An aspartate juts from a helix in this binding site, a negative charge on a surface otherwise rich in leucines and glutamines. It belongs to the target, a phage tail tube assembly chaperone from Pediococcus acidilactici, and the binder is a nanobody of 121 residues.

Target sequence: MQMKIKSLGMKKAVKVKENIHNQNLIMETQLALLKMQDDTSDEMTMVEEIESQLKLTKQVIDFIKTILKLDDKKVKQIEEDLSFDDLADVVSEIILRFQGATDEDIEKVKEEQKKIAKENQDPLEEKSDSEKSE

Starting nanobody: QVQLVESGGGLVQAGGSLRLSCAASGFTLRLGVIHWYRQAPGKEREWVAAINGLNGNTHYADSVKGRFTISRDNAKNTVYLQMNSLKPEDTAVYYCNVDPFISVLLTPNYWGQGTQVTVSA

Modelled complex:
């Protein structure tokens, strides 16, 4: 399939093969992200948490580089410019595109992400002057 | 506001069939994984079936495989559970659940109110 991730500044789509290797990379990366959510328990030491996060971040960047065939210059830009949450969004987009998501589907997903983030943001905003103007 | 409404429950004889519906408003079901769960009185809630809204891939619990079919109608924003060869042990309240495709790190879930299915011997 052809894939282009605008949030990485890609100008051209790259060919991504639907083969066992890429399917396994996707599943391994998705599993690692899910395990990190489950392993944020009180049972881990601070050192173990930091080591796990560093390993996960490297794994996610290596996945994105491999799937999208990025050069070292683009990888350095990613490491300097993007947060881990930004990387997780890129991984989510890659996975959705493998499942058949269109550009329109991706835009709708991003709109829903913003809507949920805004709804959870400022409970005091409900007391704003807009309520007084009624 | 996301709202899920189940319908199609009722009383049916063993060996009979029912079709459950889950209609959504405030969310496009194509952009999520839709599940059916069920809960019998005094028992824990049990996963039944799932459909991926994008690719249409389906998954079933072993207890219902071959008897139940999950399907979708994107135009009606509705998911269905066709239940055939019903048994008394299928008696439960059936719930629709949506797990939206958002970020891997953001996983809100939405639940319906449920619909009663009763299978008499």
């Amino acid at each position: 399939m052809q894939m282009k991730i605008k949030s990485l500044g890609m100008k051209k789509a790259v060919k991504v093969k639907e083969n066992i290797h890429n399917q396994n990379l996707i599943m391994e990366t998705q599993l690692a992200l899910l395990k990190m959510q489950d392993d944020t328990s009180d049972e881990m030491t601070m050192v173990e948490e930091i080591e796990s996060q560093l390993k996960l971040t490297k794994q996610v960047i290596d996945f994105i580089k491999t799937i999208l065939k990025l050069d070292d210059k683009k990888v350095k830009q990613i490491e300097e410019d993007l947060s881990f949450d930004d990387l997780a969004d890129v991984v989510s987009e890659i996975i959705l595109r493998f499942q058949g998501a269109t550009d329109e589907d991706i835009e709708k997903v991003k709109e829903e992400q913003k809507k949920i983030a805004k709804e959870n943001q400022d409970p005091l905003e409900e007391k704003s002057d807009s309520e007084k103007s009624e | 506001q996301v709202q899920l409404v189940e319908s199609g429950g009722g009383l049916v004889q063993a060996g009979g069939s029912l079709r459950l519906s889950c209609a959504a408003s405030g969310f496009t079901l194509r952009l999520g994984v839709i599940h059916w769960y069920r809960q019998a009185p005094g028992k824990e809630r049990e996963w039944v079936a799932a459909i991926n809204g994008l690719n249409g891939n389906t998954h079933y619990a072993d207890s219902v495989k071959g008897r139940f079919t999950i399907s979708r109608d994107n135009a009606k924003n509705t998911v269905y559970l066709q239940m055939n060869s019903l048994k008394p042990e299928d008696t439960a309240v059936y719930y629709c659940n949506v797990d939206p495709f958002i970020s891997v790190l953001l996983t809100p879930n939405y639940w319906g109110q449920g619909t009663q299915v009763t299978v008499s011997a």

Numbering runs sequentially along each chain and follows no antibody scheme. All structures and outcomes here are model predictions, and experiments might show something different.

At the start, the nanobody's CDR1 loop meets that aspartate, Asp105, while CDR2 lies by the target's Gln99 and CDR3 stretches across several helices. Each step makes substitutions in the nanobody and is compared with the incumbent, the best design so far.

## Step 1: Positions 30 and 104

What happens on changing arginine 30 to serine in CDR1 and valine 104 to glycine in CDR3?

Prediction: The pair is expected to reduce affinity, and the starting design stays. Arg30 forms a salt bridge with the target's Asp105, while Val104 rests against its Leu33 and Ser92. The variant cannot be placed reliably. Losing either the charge or the hydrophobic side chain could be responsible.

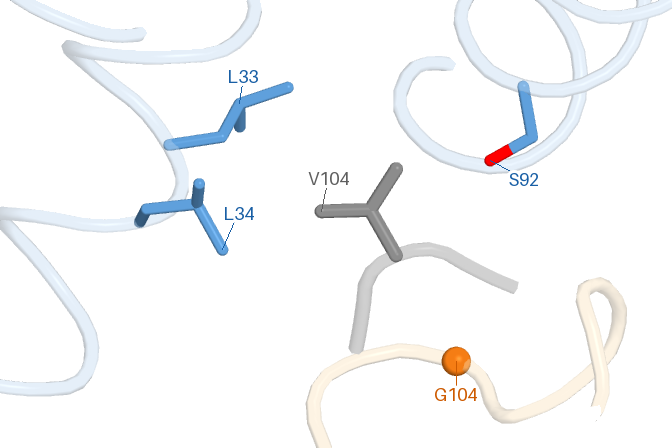
Valine 104 to glycine, overlaid on the earlier pose, with the old side chain gray, the new orange, and target residues Leu33, Leu34 and Ser92 blue. The close-ups each come from a single predicted structure, whose polar contacts are dashed; the text counts only contacts that most of the models share.

## Step 2: Position 108

How does proline 108 to leucine, late in CDR3, fare?

Prediction: It ranks better and becomes the incumbent. Pro108 lies against the target's Ile116, whereas leucine makes no lasting contact. The pose shifts: the binder's Val104 gains the target's Ala88 and Val91, and its Leu105 gains a backbone hydrogen bond to Gln37, although its Ser103 loses a bond to Asp89. Removing proline's rigid ring may let the loop settle more snugly.

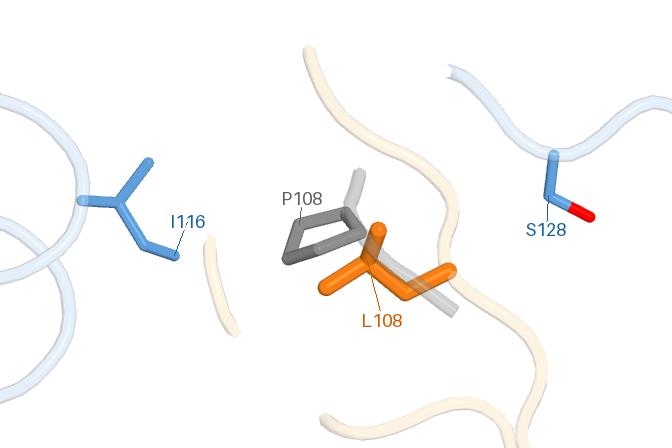
Proline 108 to leucine, with target residues Ile116 and Ser128.

## Step 3: Positions 101 and 102

What follows from phenylalanine 101 to leucine together with isoleucine 102 to proline, both in CDR3?

Prediction: Computed binding goes down sharply, and no dependable pose emerges. In the incumbent, Phe101 covers the target's Leu96, and Ile102 touches Glu112, Gln113 and Ile116, with a backbone hydrogen bond to Gln113. Leucine offers less surface than phenylalanine, and proline has no backbone NH to donate. Either could matter, so both are discarded.

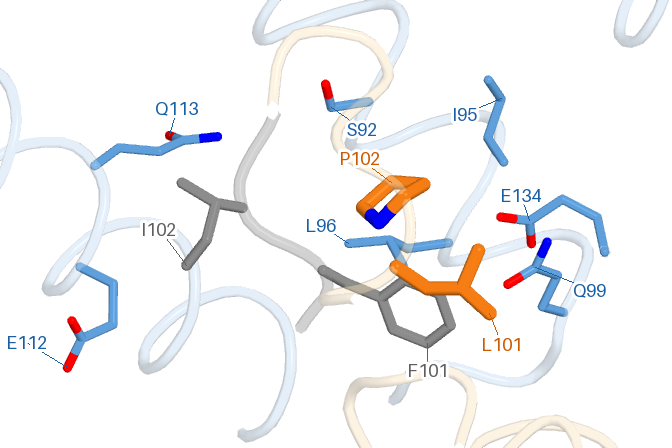
Phenylalanine 101 to leucine and isoleucine 102 to proline, overlaid on the earlier pose near target residues including Leu96, Glu112 and Gln113.

## Step 4: Position 99

What is the effect of aspartate 99 to isoleucine, near the base of CDR3?

Prediction: This is predicted to impair binding severely, and the incumbent stands. The binder's Asp99 has no persistent contact with the target, yet the variant has no trustworthy placement. Contacts do not explain this, though a polar side chain here may support the loop's shape.

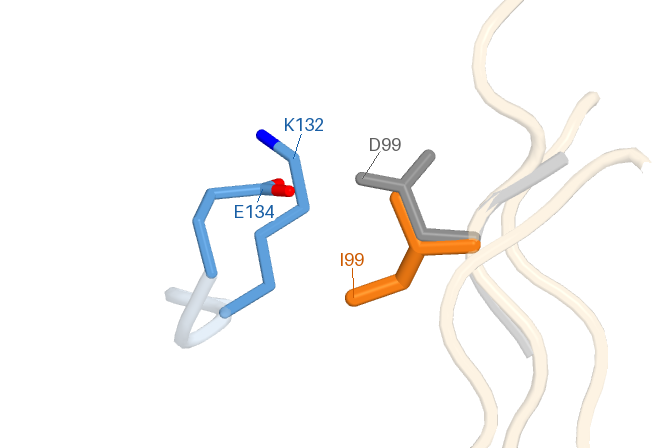
Aspartate 99 to isoleucine, overlaid on the earlier pose, with target residues Lys132 and Glu134.

## Step 5: Positions 99 and 101

How do aspartate 99 to proline and phenylalanine 101 to leucine fare together?

Prediction: The variant ranks far worse and is dropped. Its pose is again uncertain. It gives up both the acid at the base of CDR3 and the aromatic ring that covers the target's Leu96. Leucine at 101 has now appeared in two unfavorable pairs, but its own effect remains unknown.

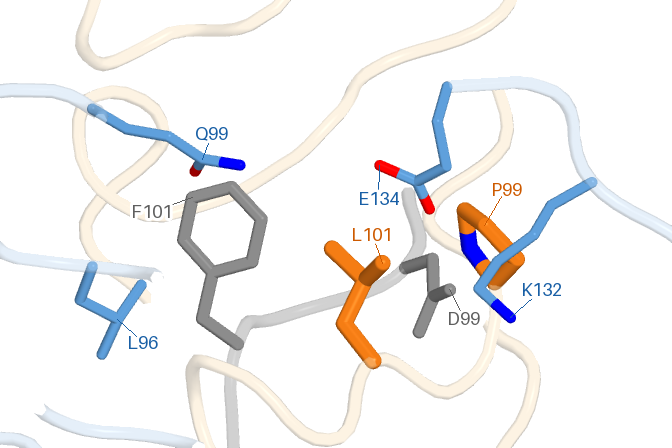
Aspartate 99 to proline and phenylalanine 101 to leucine, overlaid on the earlier pose near target residues including Leu96 and Gln99.

## Step 6: Position 100

What does proline 100 to histidine do in CDR3?

Prediction: It is predicted to boost binding and is carried forward. Proline makes no regular contact, but histidine leans on the target's Glu112 and hydrogen-bonds to it, a natural pairing of an imidazole donor with a carboxylate. As the pose shifts, the binder's Phe101 gains the target's Ser92, and its Val104 gains Gln30 and Ile95. Some contacts lapse, including the bond from the binder's Asn52 to the target's Gln99.

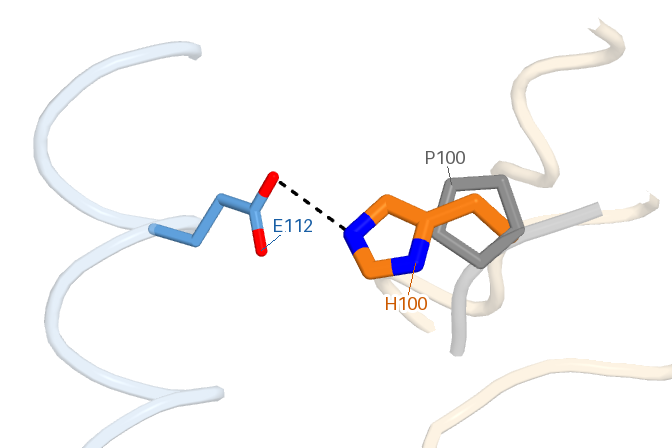
Proline 100 to histidine, with the target's Glu112.

## Step 7: Position 31

What comes of leucine 31 to isoleucine in CDR1?

Prediction: Computed binding goes up, giving a new incumbent. Both side chains sit against the target's Asp105 and Val109, so the contacts alone do not account for the gain. The pose shifts, and isoleucine, which branches closer to the backbone, may fit the same spot a little differently.

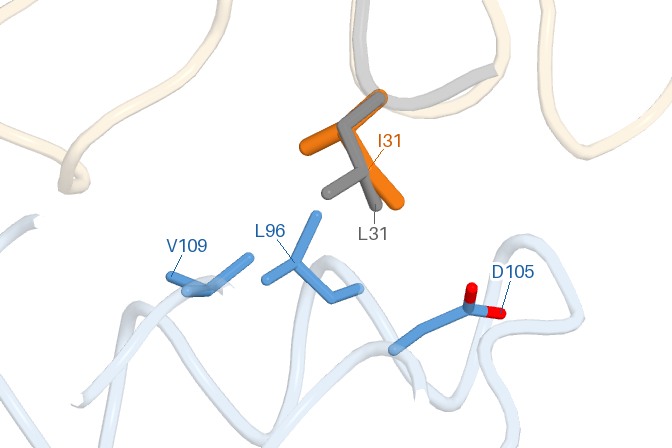
Leucine 31 to isoleucine, with target residues Leu96, Asp105 and Val109.

## Step 8: Position 104

How does the design respond to valine 104 to methionine in CDR3?

Prediction: The substitution is expected to reduce affinity greatly and is not kept. Valine nestles among the target's Gln30, Leu33, Ala88, Val91 and Ile95. Methionine retains the backbone hydrogen bond to Ser92 and lies against Ser92, Ile95 and Leu96, but leaves the other four. The longer chain seems unable to sit in a hollow that suits a compact, branched one.

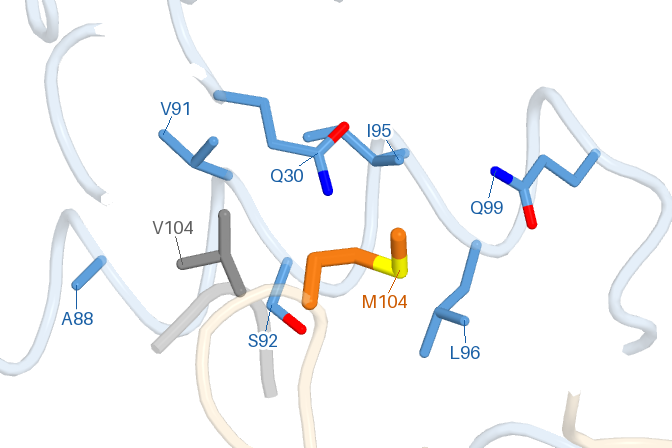
Valine 104 to methionine, with target residues including Ala88, Val91, Ser92, Ile95 and Leu96.

## Step 9: Position 54

What happens with leucine 54 to glutamate in CDR2?

Prediction: Computed binding falls steeply, so leucine stays. It rests on the target's Leu96, Gln99 and Ala101, where a helix gives way to a loop. The glutamate variant finds no convincing pose, probably because this uncharged, partly greasy patch cannot repay the cost of burying a carboxylate.

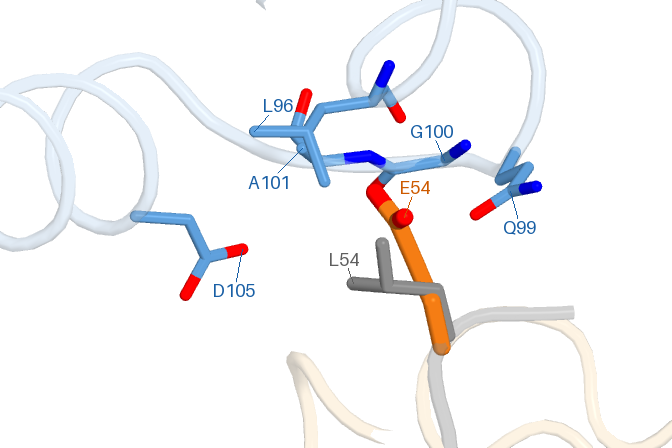
Leucine 54 to glutamate, overlaid on the earlier pose near target residues including Leu96, Gln99 and Ala101.

## Step 10: Position 30

What is the result of arginine 30 to glutamate in CDR1?

Prediction: It is predicted to diminish binding sharply and is set aside. The salt bridge to the target's Asp105 gives way to two negative charges close together. Glutamate does pair with the target's Lys108, and the binder's Thr28 gains hydrogen bonds to Glu112, but the binder's Ile31, Leu54 and His100 each lose a packing contact. The new bonds apparently cannot offset the repulsion and looser fit.

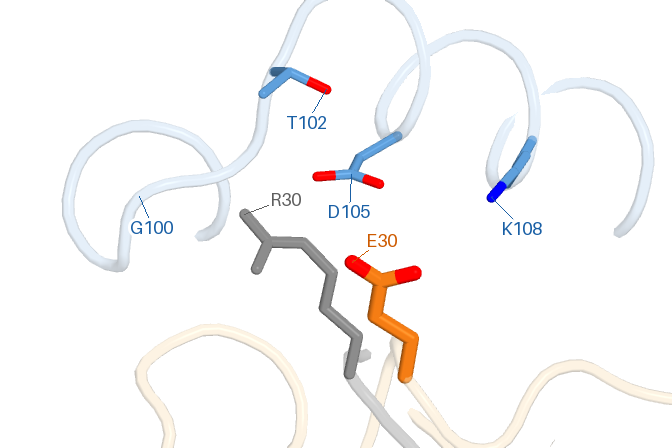
Arginine 30 to glutamate, with target residues including Asp105 and Lys108.

## Step 11: Position 103

How does serine 103 to alanine, in the middle of CDR3, compare?

Prediction: Alanine ranks far worse, and the incumbent holds. Serine only grazes the target's Ser92 and Gln113, yet without its hydroxyl the binder has no well-defined placement. Such light contact does not explain the loss. The hydroxyl may help organize the loop.

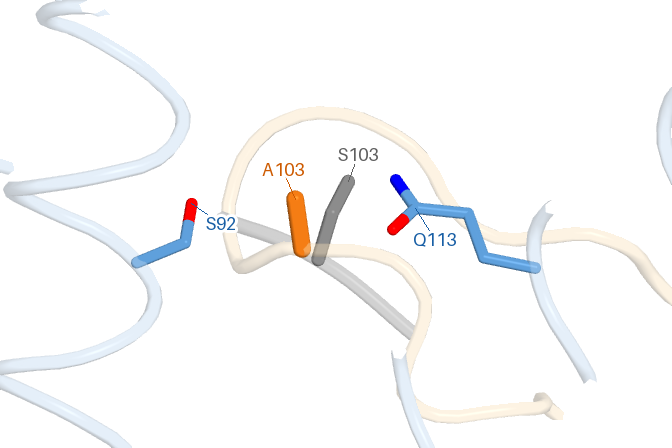
Serine 103 to alanine, with target residues Ser92 and Gln113.

## Step 12: Positions 99 and 105

What follows from aspartate 99 to glutamate combined with leucine 105 to threonine, both in CDR3?

Prediction: Together they are expected to enhance affinity, and both enter the incumbent. Glu99 preserves the negative charge and, like aspartate, makes no stable target contact. Leu105 touches the target's Leu33 and Gln37, with a backbone bond to the latter, while the smaller threonine lies against Leu33 and Leu34. The binder's Val104 gains a backbone bond to Gln30 and packing against Ser92, though its Leu106 leaves Ile116. Neither substitution can be credited alone.

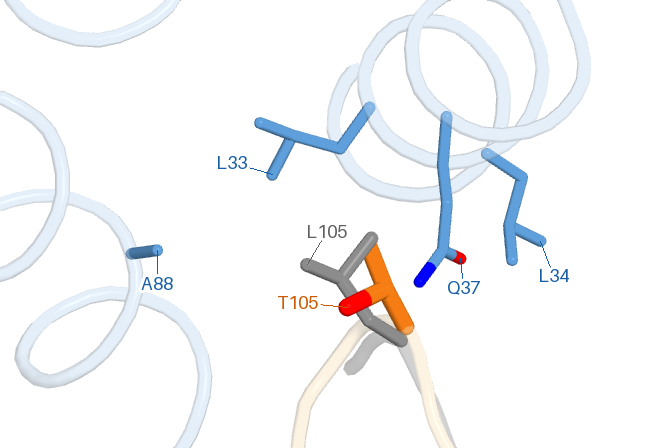
Leucine 105 to threonine, with target residues Leu33, Leu34, Gln37 and Ala88.

## Step 13: Position 104

What does valine 104 to phenylalanine do?

Prediction: It is predicted to impair binding heavily, so valine remains. The ring keeps most of valine's neighbors on the target and adds Leu34, but loses Ala88, and backbone bonds to Gln30 and Ser92 give way to one with Gln37. The pose shifts, taking the binder's Phe101 off Ser92 and Ile95 and breaking its Asn55 backbone bond to the target's Gln99. As with methionine, extra bulk seems to unseat the rest of the interface.

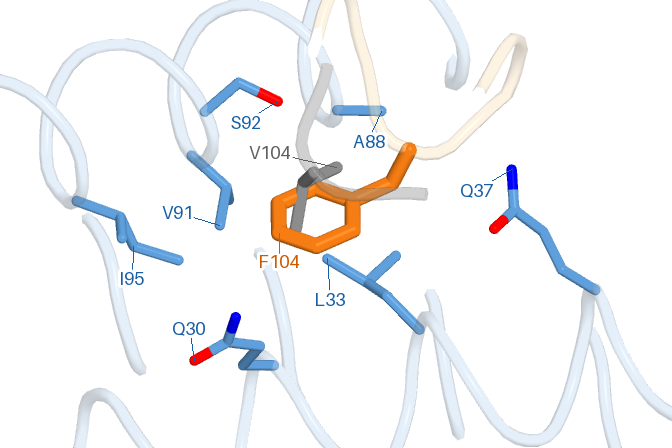
Valine 104 to phenylalanine, with target residues including Gln30, Leu33, Gln37, Ala88 and Ser92.

## Step 14: Position 100

How does histidine 100 to isoleucine fare?

Prediction: Computed binding drops markedly, and histidine is retained. Isoleucine cannot hydrogen-bond to the target's Glu112 through its side chain and makes no lasting contact. The binder's Ile102 also leaves Glu112, and its Val104 leaves Gln30. New packing on the target's Gln113 and Ile116 appears to be poor compensation.

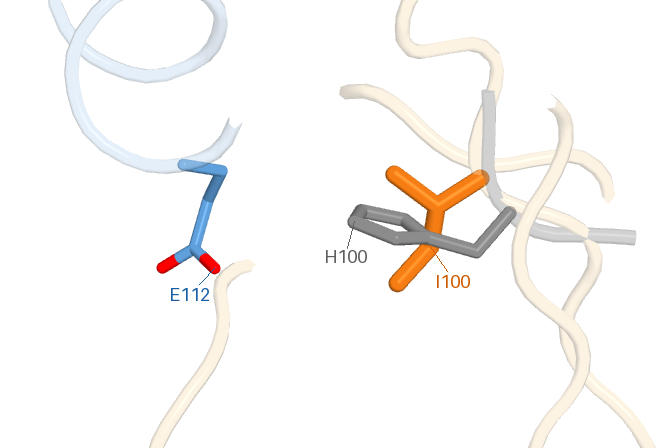
Histidine 100 to isoleucine, with the target's Glu112.

## Step 15: Position 103

What is the effect of serine 103 to threonine?

Prediction: Threonine is expected to reduce affinity substantially and is not adopted. It forms a hydrogen bond to the target's Ser92, which serine merely brushes, but the binder's Phe101 loses Ile95. The contacts hardly explain so large a loss. Taken with alanine, the result suggests that this position needs a hydroxyl yet has little room for an added methyl.

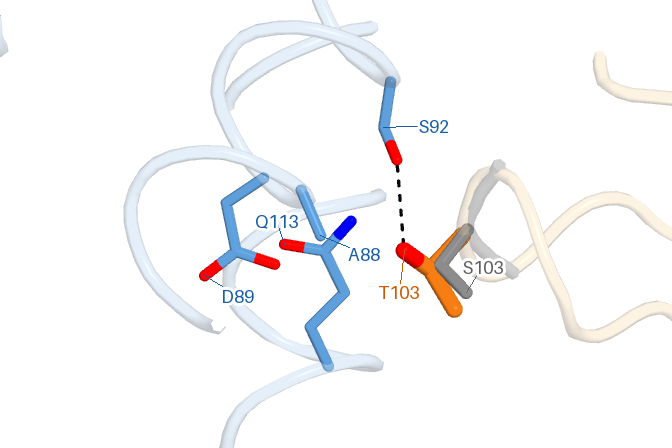
Serine 103 to threonine, with target residues Ala88, Asp89, Ser92 and Gln113.

## Step 16: Position 100

What comes of histidine 100 to asparagine?

Prediction: The variant ranks far worse, leaving the incumbent in place. Asparagine can donate hydrogen bonds, yet it does not hold the target's Glu112. The pose shifts, the binder's Asn55 loses its backbone bond to the target's Gln99, and its Phe101 loses Ile95. Histidine's reach and flat ring probably matter along with its polarity.

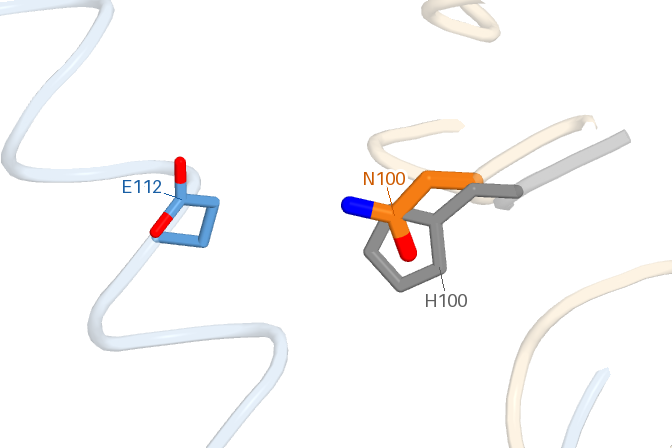
Histidine 100 to asparagine, with the target's Glu112.

## What the predictions favor

The best design is the one from step 12, which ranks far better than the start and has a confidently modelled interface. It carries leucine 31 to isoleucine, aspartate 99 to glutamate, proline 100 to histidine, leucine 105 to threonine and proline 108 to leucine.

Final nanobody: QVQLVESGGGLVQAGGSLRLSCAASGFTLRIGVIHWYRQAPGKEREWVAAINGLNGNTHYADSVKGRFTISRDNAKNTVYLQMNSLKPEDTAVYYCNVEHFISVTLTLNYWGQGTQVTVSA

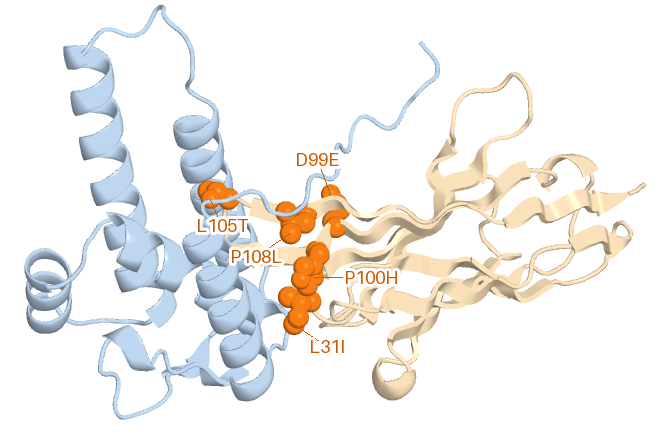
The whole final complex, with the target pale blue, the binder pale orange, and side chains that differ from the start as orange spheres.

The predictions favor a hydrophobic core flanked by partners for two target acids. In the core, the binder's compact Val104 sits among the target's Gln30, Leu33, Ala88, Val91, Ser92 and Ile95. Its Phe101 covers Ile95 and Leu96, its Ile102 reaches Ile116 and bonds to Gln113 through the backbone, and its Thr105 meets Leu33 and Leu34. In CDR2, nonpolar Leu54 suits the patch around the target's Leu96 and Ala101.

The target's Asp105 is best served by a positive charge, Arg30, with hydrophobic Ile31 alongside, and its Glu112 by histidine at binder position 100. Binder residues with little or no contact also count: the models prefer an acid at 99, serine at 103 and leucine over proline at 108. They argue against a negative charge at 30 or 54, a larger side chain at 104, and giving up the histidine at 100 or the serine at 103.